Minibinder mutations against a Planctomycetia ArsR family regulator

The binder covered a surface made of one helix face, the neighbouring strands and loops, and the N-terminal end of an ArsR family transcriptional regulator from Planctomycetia. It was a 65-residue minibinder that met this target with two helices.

Target sequence: MIDELELLRQTPVLRKLLGHYAQLAGHDRTAWQDRLMQLDELPPREMTRLHGELIAFNWLEQNTAGCPGLRQGVVPCCYRVTTAGLRALKQADED

Starting binder: MSRRERRERQLRKLRRQFRTALRRFSKAKSSSYFSRESSGYSRKIRQLLDDYYAAIQYMRRLLAA

Predicted structure:
């Protein structure tokens, strides 16, 4: 059975992606962010897998209810790190 | 709450949110506005849905293990 924290510790690109959203949060954790489209030259399917893993563990969330860009084709800012994600990132770094 | 119970709860939440997102994007897509939208917007919507679907499938695999 996979331990979520162990996965994060053993997967540098997953930590890097979560860290990206944590850094964007800065002092305003309530703000919604654009999806990171490119990381370490990973193929798009790997970006989807990594985002899926972060969302599955409730480390990253999407705003599917209030995407403000739906009216005009504007790309919505729909991603945000969670409190659980910030805690997981800190715990992964402490070892 | 056990790890399995947490994951089952998360899966139900993800499925509910995914179904809601599908409904909203499907309704918006059938409007005359979306019949003329750029491929860039359609790509971004697809990516949002694909991330959510990947999360659901990943959680299902964890629960099946």
């Amino acid at each position: 059975m996979i331990d979520e924290l162990e996965l994060l510790r053993q997967t540098p690109v997953l930590r890097k992606l979560l860290g990206h959203y944590a850094q964007l949060a800065g002092h305003d954790r309530t703000a919604w962010q654009d999806r990171l489209m490119q990381l370490d030259e990973l193929p798009p399917r790997e970006m989807t897998r990594l985002h899926g893993e972060l969302i599955a563990f409730n480390w990253l969330e999407q705003n599917t209810a209030g995407c403000p860009g739906l009216r005009q084709g504007v790309v919505p800012c729909c991603y945000r790190v969670t409190t659980a994600g910030l805690r997981a990132l800190k715990q992964a770094d402490e070892d | 709450m056990s790890r399995r119970e947490r994951r089952e709860r998360q899966l139900r939440k993800l499925r509910r949110q995914f179904r809601t997102a599908l409904r909203r994007f499907s309704k918006a897509k059938s409007s005359s506005y979306f019949s003329r939208e750029s491929s860039g917007y359609s790509r971004k919507i697809r990516q949002l849905l694909d991330d959510y679907y990947a999360a659901i499938q990943y959680m299902r695999r964890l629960l099946a293990a």

All structures and binding outcomes were computed, and none was checked by experiment. Each trial mutated the template, meaning the best binder up to that point. Mutations always refer to binder residues.

Trial 1 made R24→K in the first helix, where the arginine lay against target A65 and hydrogen-bonded to its backbone. Predicted binding was essentially unchanged, and the starting design remained the template. Lysine kept the hydrogen bond, so either long, positive side chain apparently served.

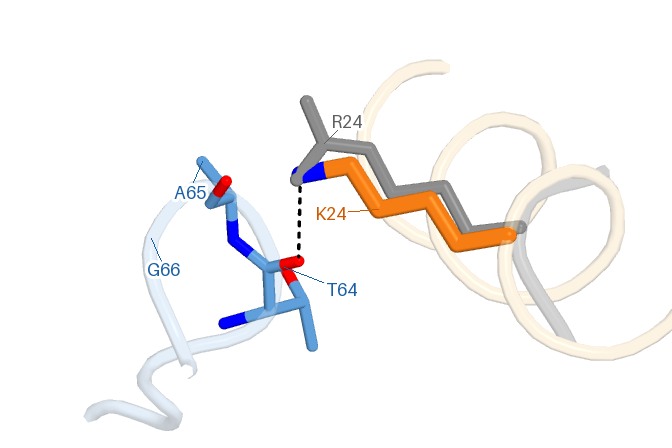
R24→K beside target T64, A65 and G66, with the old side chain gray, the new one orange and target residues blue. Each close-up shows one of several predicted models, with close polar atoms joined by dashes; a bond that most other predictions lack is treated as absent in the text.

Trial 2 tested K44→S in the second helix, replacing a lysine that rested on target V75. This left predicted binding about level. Serine met target L70 and hydrogen-bonded to the backbone of R71 and V74, while binder Y41 lost its bond to that loop. The gains and losses may have cancelled.

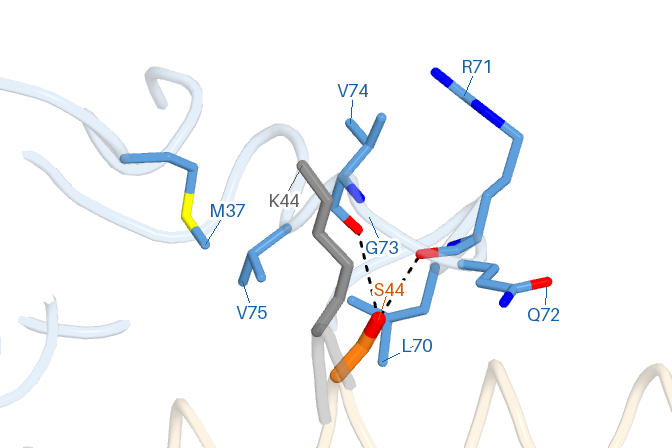
K44→S with target M37 and L70 through V75.

In trial 3, Y41→R removed a tyrosine that touched target G73 and V74 and hydrogen-bonded to the L70 backbone. There was no real change in predicted binding. Arginine only grazed the loop, suggesting that the tyrosine's contacts there had contributed little.

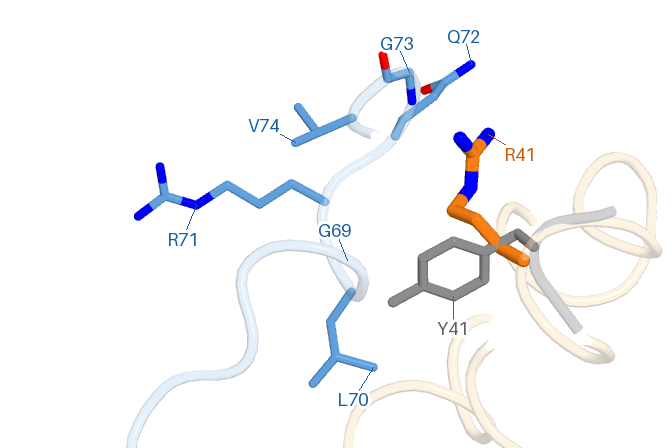
Y41→R with target G69 through V74.

Trial 4 introduced Y52→A in the second helix, where the ring lay across target I55, Q62 and T64. Predicted binding improved, and the variant became the template. Alanine merely brushed target Q62, and binder Y41 lost its loop contacts, so added contact did not explain the gain. The bulky ring may have kept the helix from seating comfortably.

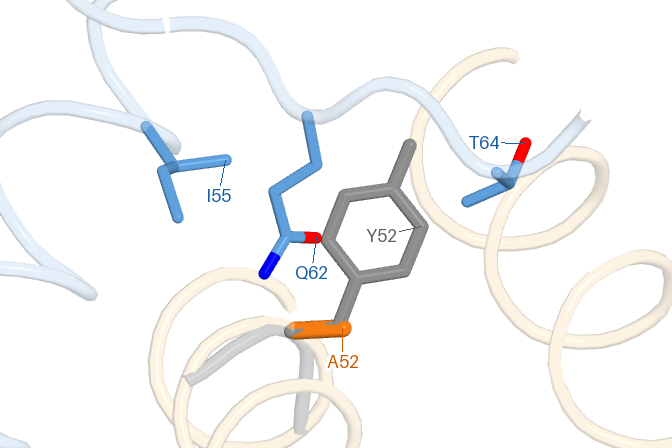
Y52→A with target I55, Q62 and T64.

Trial 5 was A21→L, at a first-helix alanine touching target T64. Predicted binding held steady, and the mutation was not kept. Leucine also met T64, and binder L14 and Q17 gained contact with target I55 and T64, respectively. The site evidently had room for a larger side chain without needing one.

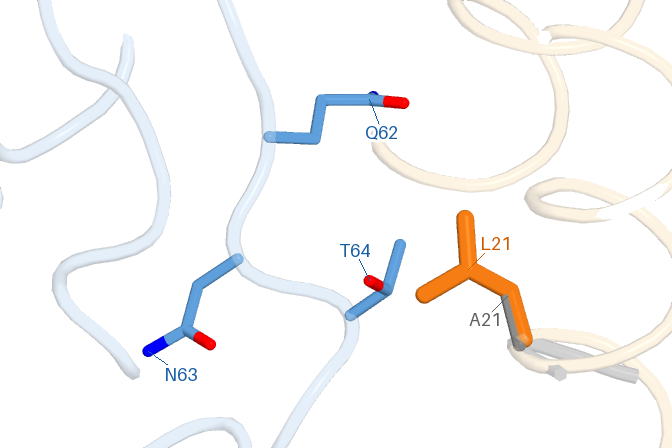
A21→L with target Q62, N63 and T64.

Trial 6 combined A21→L + R24→K + G40→E + L48→Q. Binder A21 had touched target T64, R24 had met A65 and P68, and G40 had no consistent partner. Binder L48 had lain against target Q62 and C78, with a backbone hydrogen bond to Q62. The set improved predicted binding, and all four mutations entered the template.

Binder L21 stayed on target T64, K24 bonded to the T64 and A65 backbone, and E40 reached V75. Binder Q48 kept the backbone bond, added one to the target N63 backbone, and lay against C78 and Y79. Glutamine plausibly suited this partly polar site, and replacing glycine may have steadied the helix. Neither was tested alone, although the other two mutations had each been neutral.

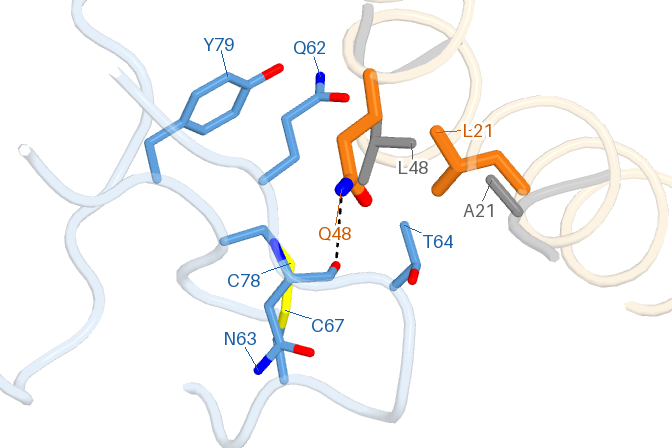
L48→Q and A21→L with target Q62, N63, T64, C78 and Y79.

Trial 7 applied L14→A + K24→G + A52→S + Y58→N. Binder L14 had skimmed target I55 and A56, K24 had bonded to the T64 and A65 backbone, A52 had brushed Q62, and Y58 had covered E53 and F57. Predicted binding was sharply reduced. Binder A14 and G24 made no lasting contact, S52 still brushed target Q62, and N58 rested only on A56. Lost nonpolar surface, lost hydrogen bonds and a glycine within a helix could all have contributed.

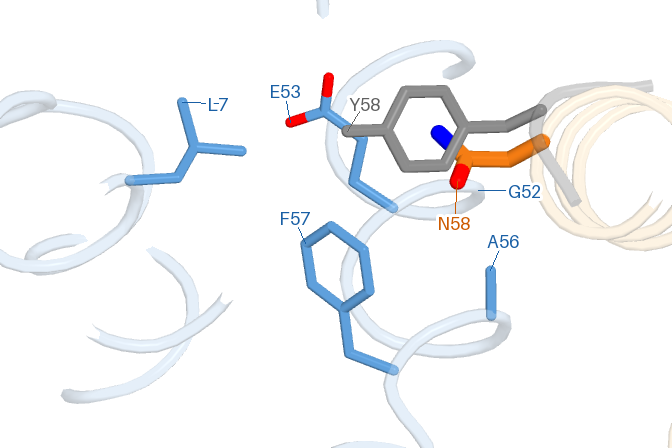
Y58→N with target G52, E53, A56 and F57.

Trial 8 made Q47→R + D50→R + D51→S + Y58→L. Binder Q47 had touched target R35 and M37, D50 had grazed T48, and Y58 had covered E53 and F57. Binder D51 had formed a salt bridge with target R35, bonded to Y79 and lain against H51. A large reduction in predicted binding followed. The variant could not be placed reliably, so its contacts were unknown. Adding positive charge near target R35 while removing its acidic partner was a plausible cause.

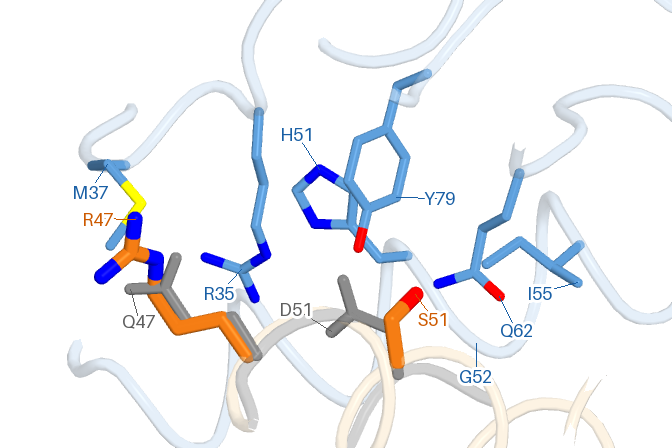
D51→S and Q47→R overlaid on the template's pose, with target R35, M37, H51 and Y79.

Trial 9 brought together K44→E + A52→V + A54→S + A55→L. In the template, binder K44 paired with target D34 and touched V75, A52 brushed Q62, A54 met T48, and A55 nestled against G52, I55 and A56. Predicted binding fell steeply, with no dependable binding arrangement. Leucine may have been too large where the helices met, and glutamate may have repelled target D34, but neither effect was isolated.

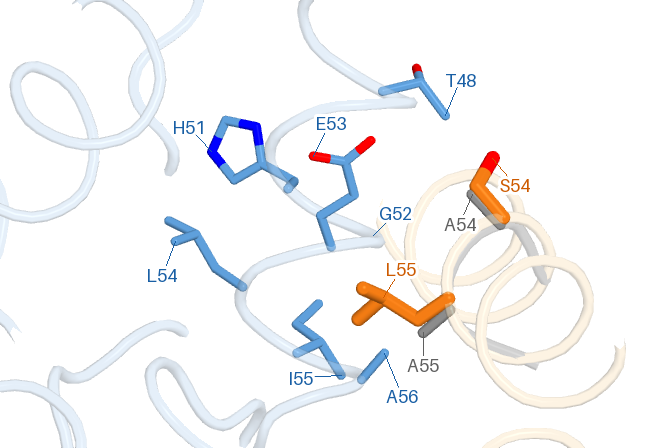
A55→L and A54→S overlaid on the template's pose, with target T48, G52, I55 and A56.

Trial 10 tested Y41→H + Q48→E + D51→A + A55→S. Binder Y41 had rested on target P76, Q48 had bonded to Q62 and N63, D51 to R35 and Y79, and A55 had sat against the target helix. The result was greatly reduced predicted binding and an uncertain placement. Glutamate lacks glutamine's hydrogen-bond donor, alanine cannot replace aspartate's polar bonds, and serine puts a hydroxyl into a snug nonpolar contact. Any of these might have mattered.

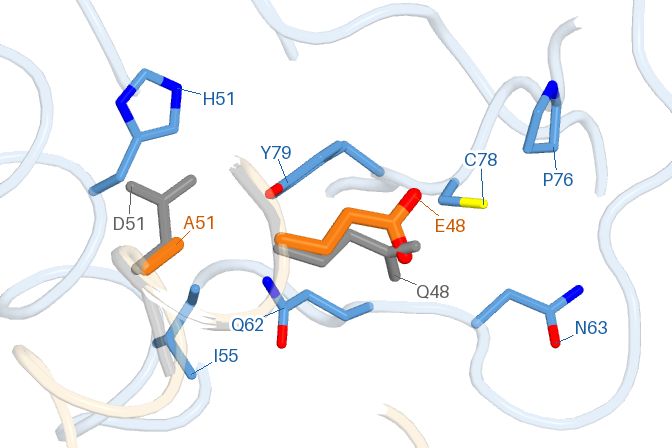
D51→A and Q48→E overlaid on the template's pose, with target H51, Q62, N63 and Y79.

In trial 11, R60→K changed a second-helix residue with no regular target partner. Predicted binding stayed much the same. Lysine also remained clear of the target, as expected for a conservative swap outside the interface.

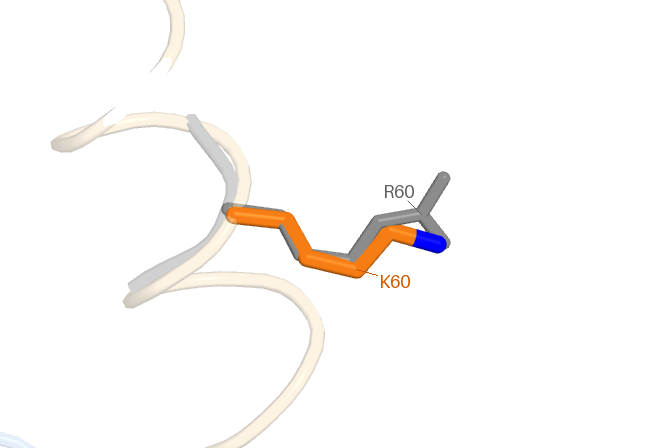
R60→K, with no target residue near enough to draw.

Trial 12 combined E37→I + Y41→K + Q47→A + D51→Y. Binder E37 had no stable contact, Y41 touched target P76, Q47 met R35 and M37, and D51 engaged R35, H51 and Y79. Predicted binding was little changed, and the template stood. Binder I37 stayed free, K41 met target L70, and A47 retained R35. The tyrosine lay against target R35, T48, H51 and Y79, so its broad ring may have compensated for the lost salt bridge.

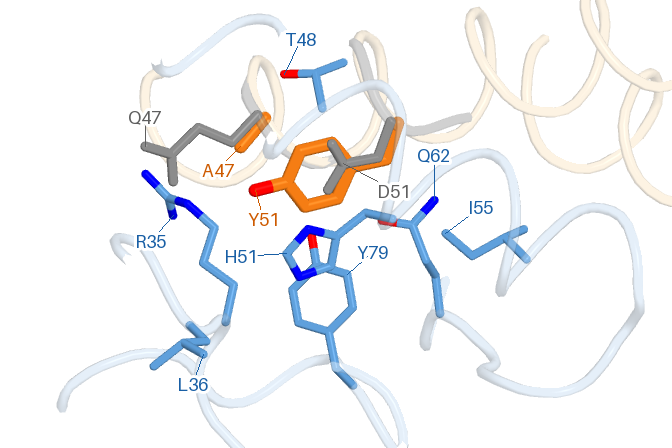
D51→Y and Q47→A with target R35, T48, H51 and Y79.

Trial 13 made R3→M + L21→F + E40→M + Y41→K. Binder R3 had skimmed the target's N-terminus, while L21, E40 and Y41 had touched target T64, V75 and P76, respectively. These mutations reduced predicted binding. Binder M3 met target M1, F21 met Q62 and T64, and K41 met L70, but M40 had no lasting partner. Binder Q48 also lost its bond to target N63, perhaps because the phenylalanine crowded that region. Y41→K was a less likely cause, having been tolerated in trial 12.

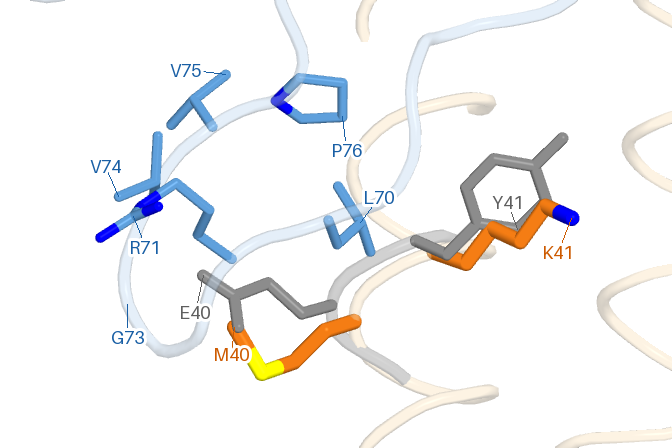
Y41→K and E40→M with target L70, V74, V75 and P76.

Trial 14 applied R7→W + Y41→L + D51→N + Y58→I. Binder R7 had formed a salt bridge with target E4, Y41 had touched P76, D51 had engaged R35, H51 and Y79, and Y58 had covered E53 and F57. Predicted binding came out about even. Binder W7 hydrogen-bonded to target E4, with R6 taking over the salt bridge. Binder L41 met target G69 and L70, and I58 met E53 and A56. The asparagine bonded to target R35, Q62 and Y79, again suggesting that position 51 did not need a charge.

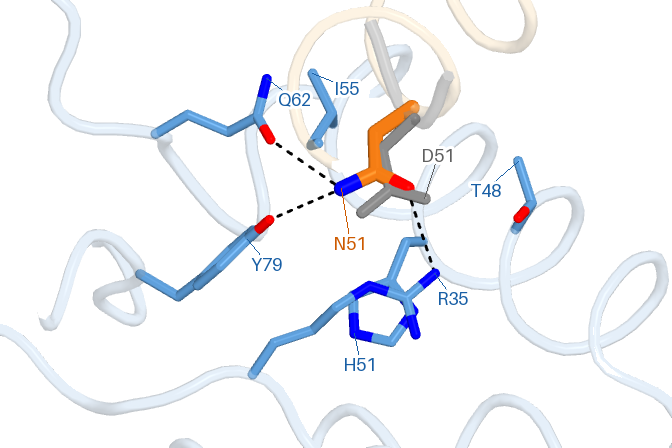
D51→N with target R35, H51, I55, Q62 and Y79.

Trial 15 tested Q10→L + K13→L + Q48→V + A52→S. Binder Q10 had bonded to the target I55 backbone, K13 and A52 had grazed N58 and Q62, and Q48 had bonded to Q62 and N63. Predicted binding was reduced. Binder L10 only skimmed target A56, L13 lost contact, and S52 still grazed Q62. Valine kept the backbone bond and touched target C78 and Y79, but lost N63. Removing both glutamines' side-chain hydrogen bonds was a likely, though unisolated, cause.

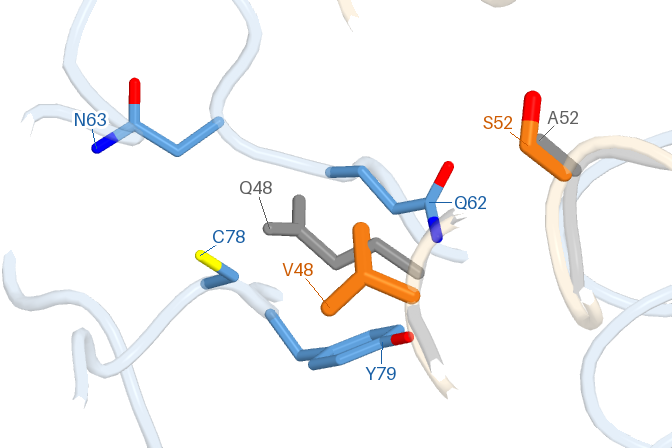
Q48→V and A52→S with target Q62, N63, C78 and Y79.

Trial 16 made Y58→I alone, replacing the ring over target E53 and F57. It made no appreciable difference to predicted binding. Isoleucine touched both residues as well as target G52 and A56, so an aromatic ring appeared unnecessary.

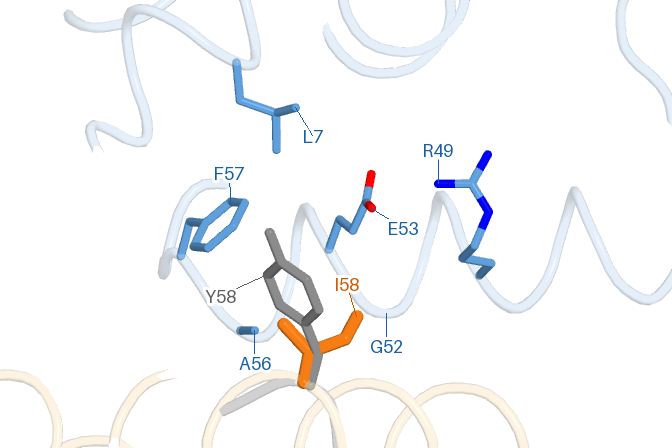
Y58→I with target G52, E53, A56 and F57.

The best design overall came from trial 6 and carried A21→L + R24→K + G40→E + L48→Q + Y52→A. Its predicted binding was improved over the start, and its interface was modelled with confidence.

Final binder: MSRRERRERQLRKLRRQFRTLLRKFSKAKSSSYFSRESSEYSRKIRQQLDDAYAAIQYMRRLLAA

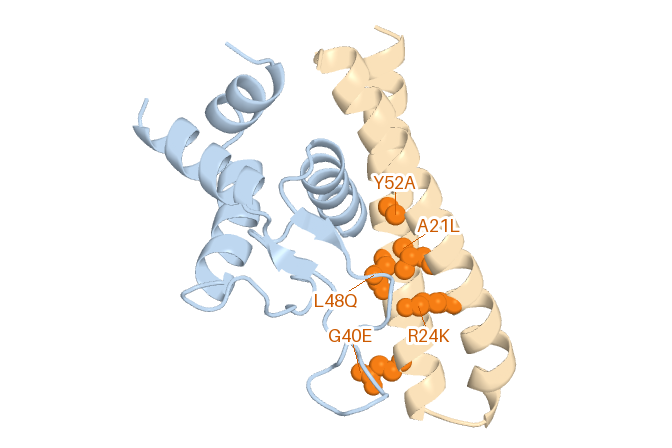
The final complex, with the target pale blue, the binder pale orange and side chains differing from the start as orange spheres.

The predictions favored a binder whose second helix lay close to the target, with small residues at the center. Alanine at binder position 52 was the only improvement traced to one mutation, and alanine at 55 fitted against target G52, I55 and A56. Around these, the favored design had glutamine at 48 to bond to the target N63 backbone, and a residue at 51 able to engage target R35 and Y79, whether aspartate, asparagine or tyrosine. Tyrosine or isoleucine at 58 covered target E53 and F57. On the first helix, binder Q10 and a long, positive residue at 24 bonded to target backbone, while position 41 on the second helix accepted varied side chains.

The predictions argued against tyrosine at binder position 52. More tentatively, because these appeared only in combinations, they disfavored serine or valine at 52, replacing A55 or Q48, shrinking position 51 to serine or alanine, and adding positive charge near target R35 or negative charge near target D34.